Side-chain changes in a minibinder against a CheB methylesterase domain

The target was the CheB-type methylesterase domain of protein-glutamate methylesterase/protein-glutamine glutaminase 1 from Methanospirillum hungatei JF-1.

Target sequence: DSNARNVVLIGSSAGGPPMLDTIVSKLPSDLNAAVIITQHMPKGGFTAALAARLNRISPLQIRETENGDVLKNGTVLVSRAGFHTIISSVLDKGGSQSGKIILTDSPPVHNVKPAVDKTFISAAQVFGNHCVTAILSGMGNDGGEGTEAIKKAGGVTIVCREEDCLVYGMARSALSRNCVDHVLSLQAIPEKIVETIRAM

Starting 68-residue minibinder: GNEEKLKELLDFAKDLMDKHGIDAEQQKNILEFIEQMFNENLGMPLEDHKERARHSIDFFALELEERQ

The two are predicted to dock like this:
């Protein structure tokens, strides 16, 4: 119920969905963060269906992003295909900063919509050093610029190791920018996320 | 060139989606997605694009069956 002060940001493409199953099933119900998953998917209900499936296997509540969503601890949002998911600032009654979702229909970035970079960069601007990122399997270069932005803001950056990925394009893009704190097996990523969030 | 590779990829994808019985509206959405992925990965050989598209279409087909 409380507004999130920390955010976990996950980016993936080809090969991502089964890896997301592993991650969301291992995140605890008392996570002191909101989670945003940006998985490259076609329009036509696919991101809603992904969210529904992940929700059935996770102790966290998982749904698709909606315009105006305020980020809450213990919730997982899947970026809606066809839009960019942007995080903007919102203050609660005590003046503490959190984030709100803005869905935009601006042009594709990296030829995709949603783009991982758009979400990560906006998150860095709002949450600063209270961000943890993970880049999983995926084609192309999306996520590299965003991972660099999170690192520069003082957040913690993770990529999955190559052996666990179907395609190692997005992770390689992040690695090439010298901005990755941890290269981990898929199985180790949820524990690192939890450990990192607890230390924030 | 890339125009010819893309046409071949989209023809391949359409044939596969026809075999899965995916309806025309969803085929349009999936073809747009495949074109987006192609345009982001122009250096990837055509056969790799086809394999990634097949993997994706198999996944999308299962997802659509579960909706019904």
């Amino acid at each position: 119920d409380s507004n999130a002060r920390n955010v976990v940001l996950i980016g993936s493409s080809a090969g991502g969905p089964p890896m997301l199953d592993t991650i969301v099933s291992k995140l605890p119900s008392d996570l002191n963060a909101a989670v945003i998953i940006t998985q490259h998917m076609p329009k036509g209900g696919f991101t809603a269906a992904l969210a529904a499936r992940l929700n059935r296997i996770s102790p966290l509540q998982i749904r698709e992003t909606e315009n105006g969503d305020v980020l809450k601890n213990g919730t997982v949002l899947v970026s809606r295909a066809g839009f960019h998911t942007i995080i903007s600032s919102v203050l609660d009654k005590g003046g503490s900063q959190s984030g709100k979702i803005i869905l935009t229909d601006s042009p594709p970035v990296h030829n995709v919509k949603p783009a991982v970079d758009k979400t990560f960069i906006s998150a860095a601007q709002v949450f600063g050093n209270h961000c943890v990122t993970a880049i999983l399997s995926g084609m192309g270069n999306d996520g590299g610029e965003g991972t660099e932005a999170i690192k520069k803001a003082g957040g913690v950056t993770i990529v999955c190791r190559e052996e666990d990925c179907l395609v190692y394009g997005m992770a390689r893009s992040a690695l090439s920018r010298n901005c990755v704190d941890h290269v981990l097996s898929l199985q180790a990523i949820p524990e690192k996320i939890v450990e990192t969030i607890r230390a924030m | 060139g890339n125009e010819e590779k893309l046409k071949e990829l989209l023809d391949f994808a359409k044939d596969l989606m026809d075999k899965h019985g995916i309806d025309a509206e969803q085929q349009k959405n999936i073809l747009e997605f495949i074109e987006q992925m192609f345009n982001e990965n122009l250096g990837m050989p055509l056969e790799d694009h086809k394999e990634r598209a097949r993997h994706s279409i198999d996944f999308f087909a299962l997802e659509l069956e579960e909706r019904q």

The site on the target combined loop residues, including His40 to Gly44, His110, Asn111, Met139 and Leu166, with helical residues such as Pro17, Phe46, Ala49, Leu50, Arg53 and Arg56. The binder faced it with its second and third helices and the loop between them. All structures and outcomes here were predicted by computation, and none was checked by experiment. Each mutant was built on the best design so far and compared with it.

In a word, the predicted effect of Q26H was neutral. Gln26, in the binder's second helix, had rested against target Phe46 and hydrogen-bonded to the backbone of target Gly44. Histidine kept only the Phe46 contact, and binder Glu32 lost its salt bridge to target Lys43. Those polar links seemed dispensable, but the starting design stayed in place.

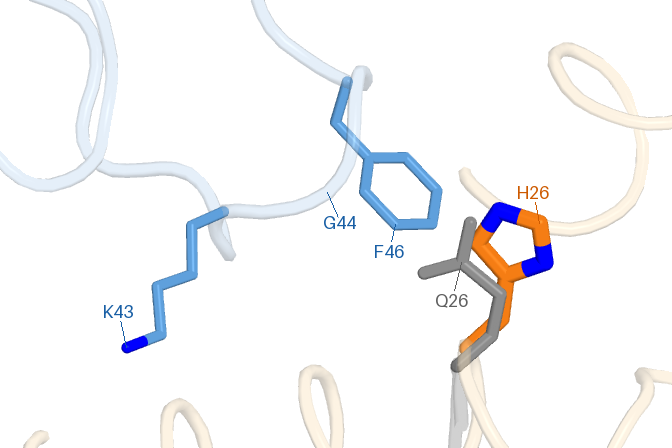
Q26H, with the old side chain in gray, the new one in orange, and target Lys43, Gly44 and Phe46 in blue. The close-ups each come from a single predicted structure, whose polar contacts are dashed; the text goes by what most predictions agree on, which may be fewer bonds.

The R67S mutant showed slightly improved predicted binding. Arg67, in the binder's third helix, had hydrogen-bonded to the backbone of target Gly44 and Gly45, whereas serine only grazed target Ala49. Binder Glu63 meanwhile settled against target Arg53. Holding a long, flexible arginine in place may have cost as much as its bonds returned. R67S was carried forward.

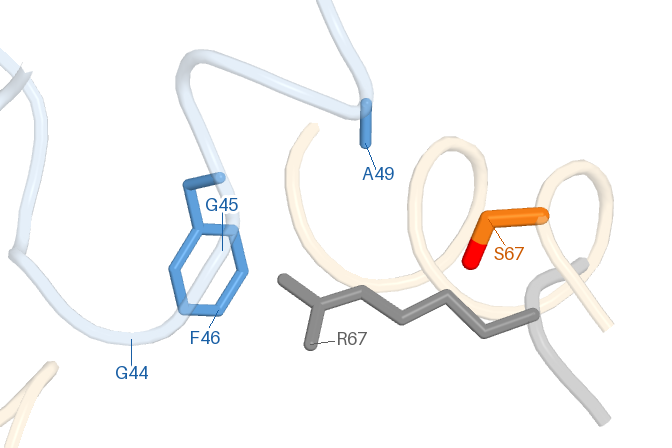
R67S beside target Gly44, Gly45, Phe46 and Ala49.

Introducing I30M brought a large decline in predicted binding. Both side chains at this second-helix position lay against target Pro42 and Phe46. New contacts formed along the third helix, but binder Gln26, Glu40 and Asn41 lost hydrogen bonds to target Gly44, Asn111 and Gly140, respectively. Compact, branched isoleucine may have seated the helix better than the longer methionine, and it was retained.

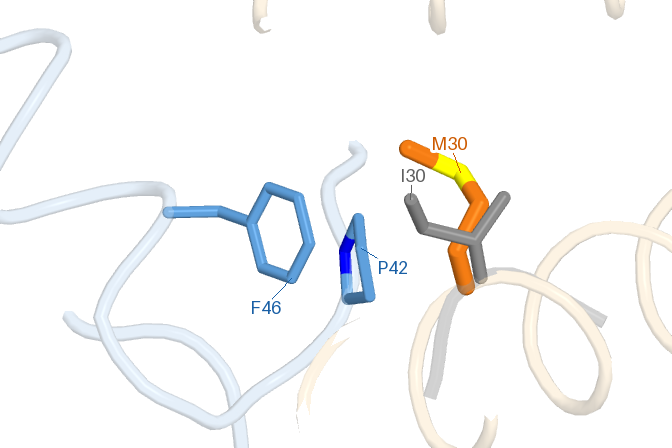
I30M beside target Pro42 and Phe46.

The model suggested that E40A+F60L left recognition of the target about the same. In the binder's second helix, alanine gave up Glu40's hydrogen bond to target Asn111 and most of its contact with target His110. In the third, Leu60 reached target Met41, Pro42 and Phe46 just as phenylalanine had, hinting that a ring was unnecessary. Binder Glu66 gained a salt bridge to target Arg53, possibly offsetting a loss. Neither mutation was kept.

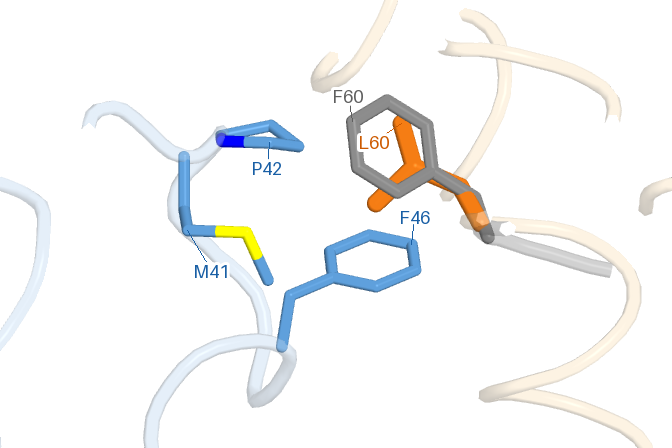
F60L beside target Met41, Pro42 and Phe46.

Incorporating F60Q+E63L greatly boosted predicted affinity. Both positions lay in the binder's third helix. Gln60 stayed against target Pro42 and Phe46 but let go of Met41. Leu63 exchanged glutamate's salt bridge with target Arg53 for packing against Ala49, Leu50 and that same arginine. Binder Phe59 also reached target Leu50, while binder Glu66 took over the salt bridge. Leucine plausibly suited this largely nonpolar patch better than a charged group, although neither mutation was tested alone. Both were carried forward.

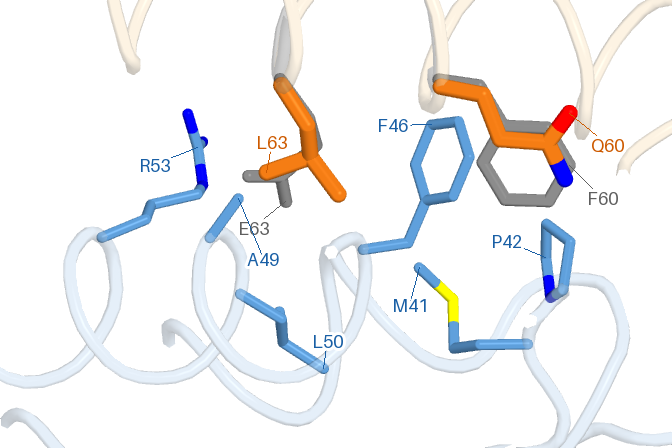
F60Q+E63L among target Met41, Pro42, Phe46, Ala49, Leu50 and Arg53.

With E40L+H55W, predicted binding deteriorated relative to the best design so far. Binder Leu40 turned toward target Met139 and Gly140, abandoning glutamate's hydrogen bonds to target His110, Asn111 and Asn141. In the third helix, Trp55 lay on target Gly15, Pro17 and Pro18 instead of Leu166. Binder Met37 and Met44 both lost target Met139, and binder Asn41 lost its bond to target Gly140. Either mutation could have unsettled that region, and the pair was dropped.

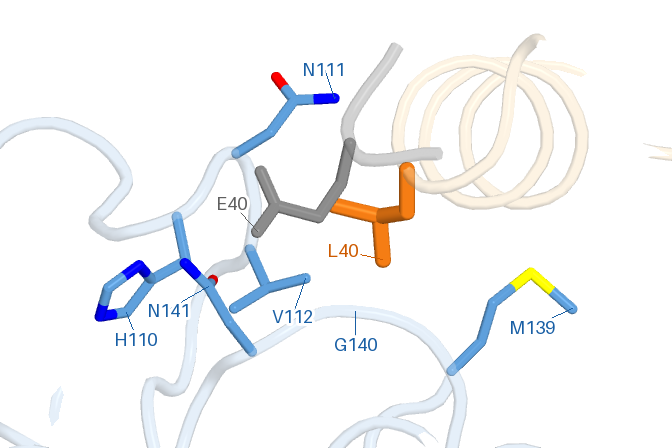
E40L near target His110, Asn111, Met139, Gly140 and Asn141.

Put briefly, the prediction for E66W was slightly worse. Glu66, in the binder's third helix, had formed salt bridges with target Arg53 and Arg56. Tryptophan lay against both arginines and target Ala52, while binder Leu63 lost touch with Arg53. An aromatic ring can stack on arginine but cannot balance its charge, which may explain the small cost. Glutamate stayed.

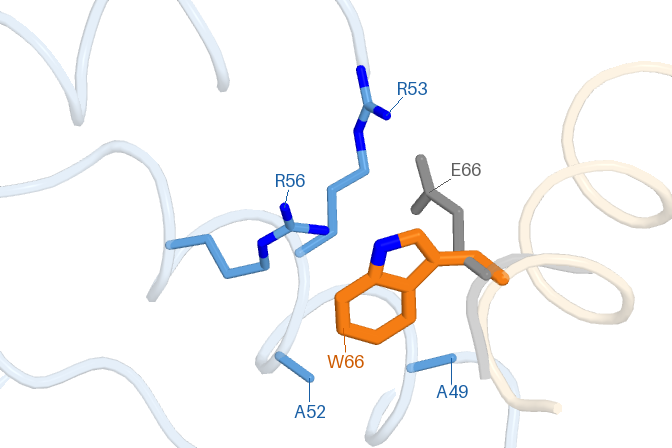
E66W beside target Ala49, Ala52, Arg53 and Arg56.

The N39I+H55M mutant showed essentially unchanged binding in the model. Position 39, in the binder's second helix, only brushed target Asn111 with either side chain, and Met55 leaned on target Leu166 as histidine had. Neither found a new partner, and some added packing elsewhere made no evident difference. The pair was set aside.

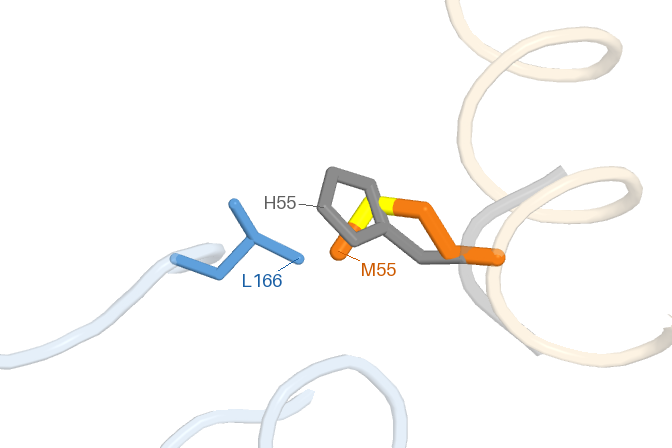
H55M beside target Leu166.

Introducing Q26H+R52V gave a slight improvement in predicted binding. Binder His26 again kept target Phe46 and lost the bond to Gly44. In the third helix, Arg52 had stretched across target Met139, Leu166 and Val167, bonding to the Leu166 backbone; the small, nonpolar valine met target Ala14 instead. Since Q26H alone had been neutral, R52V was the likelier contributor, though that comparison came from an earlier background. Both mutations joined the best design so far.

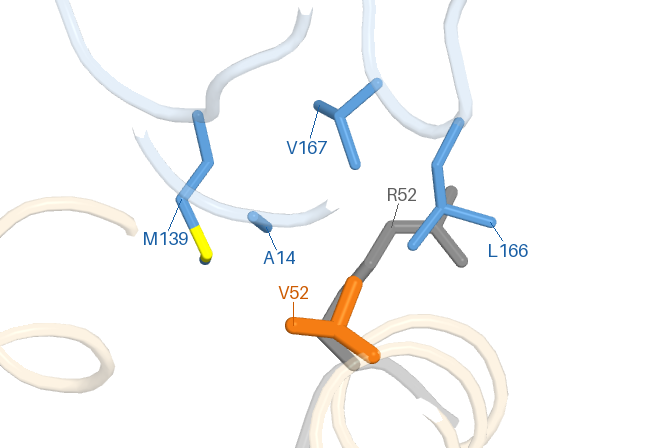
R52V among target Ala14, Met139, Leu166 and Val167.

The model suggested that I30F+N41W hindered recognition of the target. Binder Phe30 touched target Pro42 and Phe46, as isoleucine had. In the binder's loop, Trp41 spread over target Met139, Gly140 and Gly169 but sacrificed asparagine's hydrogen bond to the Gly140 backbone. That loss, or a poorer fit at position 30 as suspected for I30M, could have been responsible. Both were rejected.

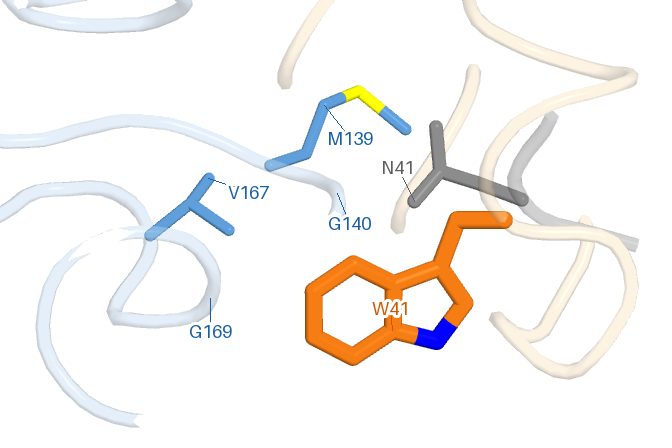
N41W near target Met139, Gly140, Val167 and Gly169.

Incorporating N29S+E32W did not appreciably alter predicted affinity. In the binder's second helix, Ser29 preserved asparagine's hydrogen bond to the backbone of target Lys43, though not its packing. Binder Glu32 had only skimmed that lysine, and tryptophan found no lasting partner, so its large surface apparently went unused. Neither was adopted.

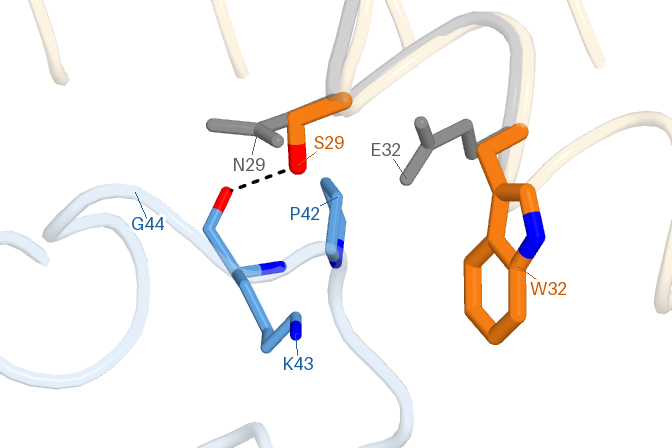
N29S+E32W near target Pro42, Lys43 and Gly44.

With H55V, predicted binding held steady against the best design so far. Valine touched target Leu166, as histidine and methionine had, suggesting that this contact needed only modest packing rather than histidine's particular chemistry. The binder kept His55.

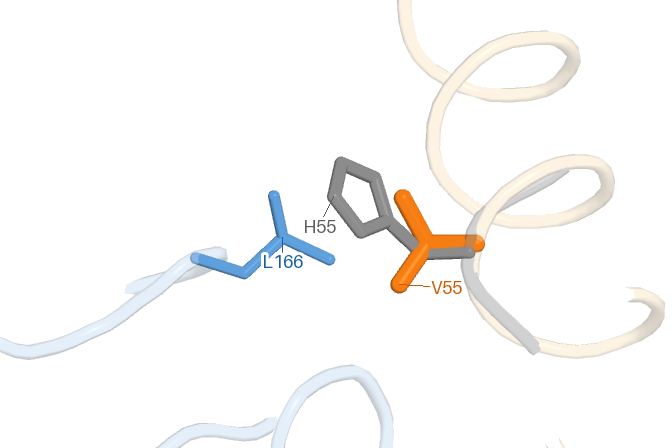
H55V beside target Leu166.

The computed verdict on N29H+E40G was, in a word, neutral. Binder His29 replaced the backbone hydrogen bond to target Lys43 with packing alone, against Lys43 and Gly44. Binder Gly40 lost nearly all of glutamate's contact with target His110 and Asn111. Binder Gln36 and Met37 may have compensated, by bonding to the target's Asn111 backbone and touching its Val112, respectively. The pair was not carried forward.

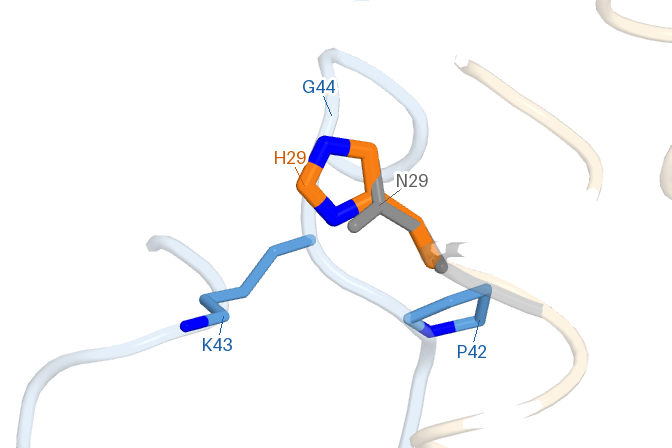
N29H beside target Pro42, Lys43 and Gly44.

The H26Y mutant showed about the same predicted binding. Tyrosine rested on target Phe46, like histidine and glutamine before it, so the larger ring seemed to offer no advantage. His26 remained in the binder.

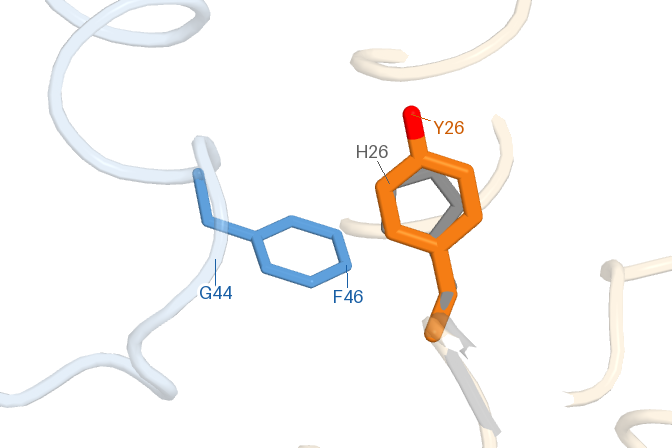
H26Y beside target Gly44 and Phe46.

Introducing M37I+V52Y produced no real shift in predicted binding. In the binder's second helix, Ile37 maintained methionine's contact with target Met139. Binder Tyr52 left target Ala14 for Met139, Leu166 and Val167, the partners arginine once had. Regaining that surface brought no net benefit in this pairing, which was not kept.

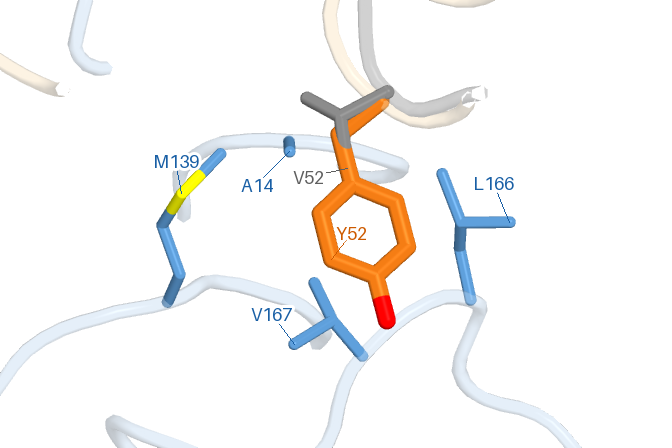
V52Y among target Ala14, Met139, Leu166 and Val167.

According to the model, F33W+M37V hindered recognition of the target. Phe33, in the binder's second helix, had covered target His40, Met41 and Pro42, but tryptophan missed His40. Binder Val37 still touched target Met139, while binder Val52 lost target Ala14. The bulkier ring may have fitted the loop poorly, or valine, a weak helix former, may have supported it less well. Both mutations were discarded.

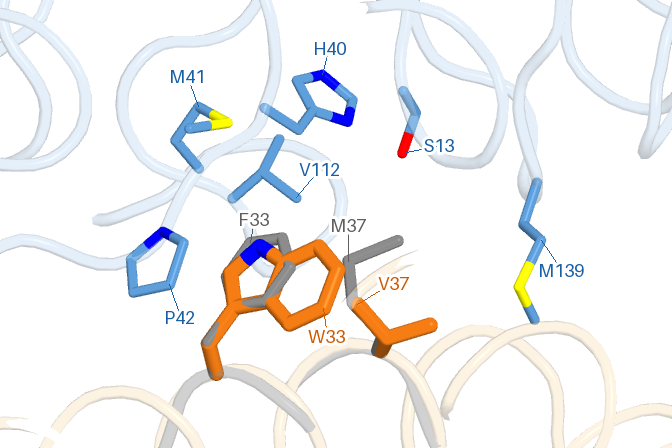
F33W+M37V near target His40, Met41, Pro42, Val112 and Met139.

The best design overall carried Q26H+R52V+F60Q+E63L+R67S. It was predicted to bind far better than the starting design, and its interface was modelled with confidence.

Final sequence: GNEEKLKELLDFAKDLMDKHGIDAEHQKNILEFIEQMFNENLGMPLEDHKEVARHSIDFQALLLEESQ

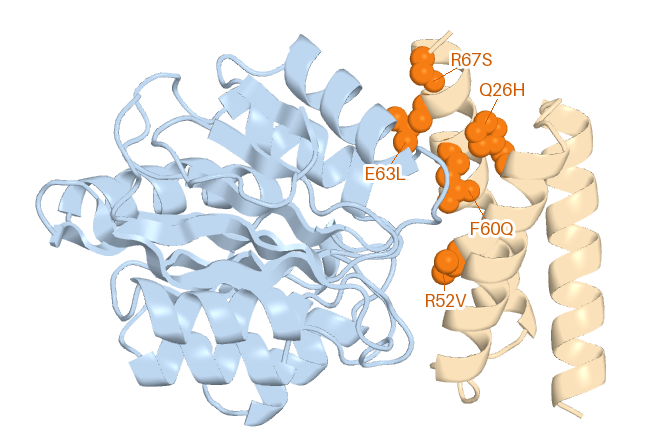
The whole final complex, with the target in pale blue, the binder in pale orange and the side chains that differ from the start as orange spheres.

The predictions favored a binder that covered the target's nonpolar patches with closely fitting side chains. On the binder's second helix, that meant Ile30 against target Pro42 and Phe46, and Phe33 against target His40 to Pro42. On the third, it meant Leu63 over target Ala49 and Leu50, accompanied by Gln60, with an acidic residue at 66 facing target Arg53 and Arg56 and a small serine at 67. Around target Met139, the favored arrangement had nonpolar binder residues at 37 and 44, with binder Asn41 bonding to the backbone of target Gly140.

Binder positions 26, 29, 32, 39 and 52 tolerated varied side chains, as did 55 with valine or methionine and 40 with alanine or glycine, though many of these were tested only in pairs. The predictions argued against methionine at 30, mildly against tryptophan at 66, and against the pairs that put larger aromatic rings at 30 and 41, at 33 or at 55.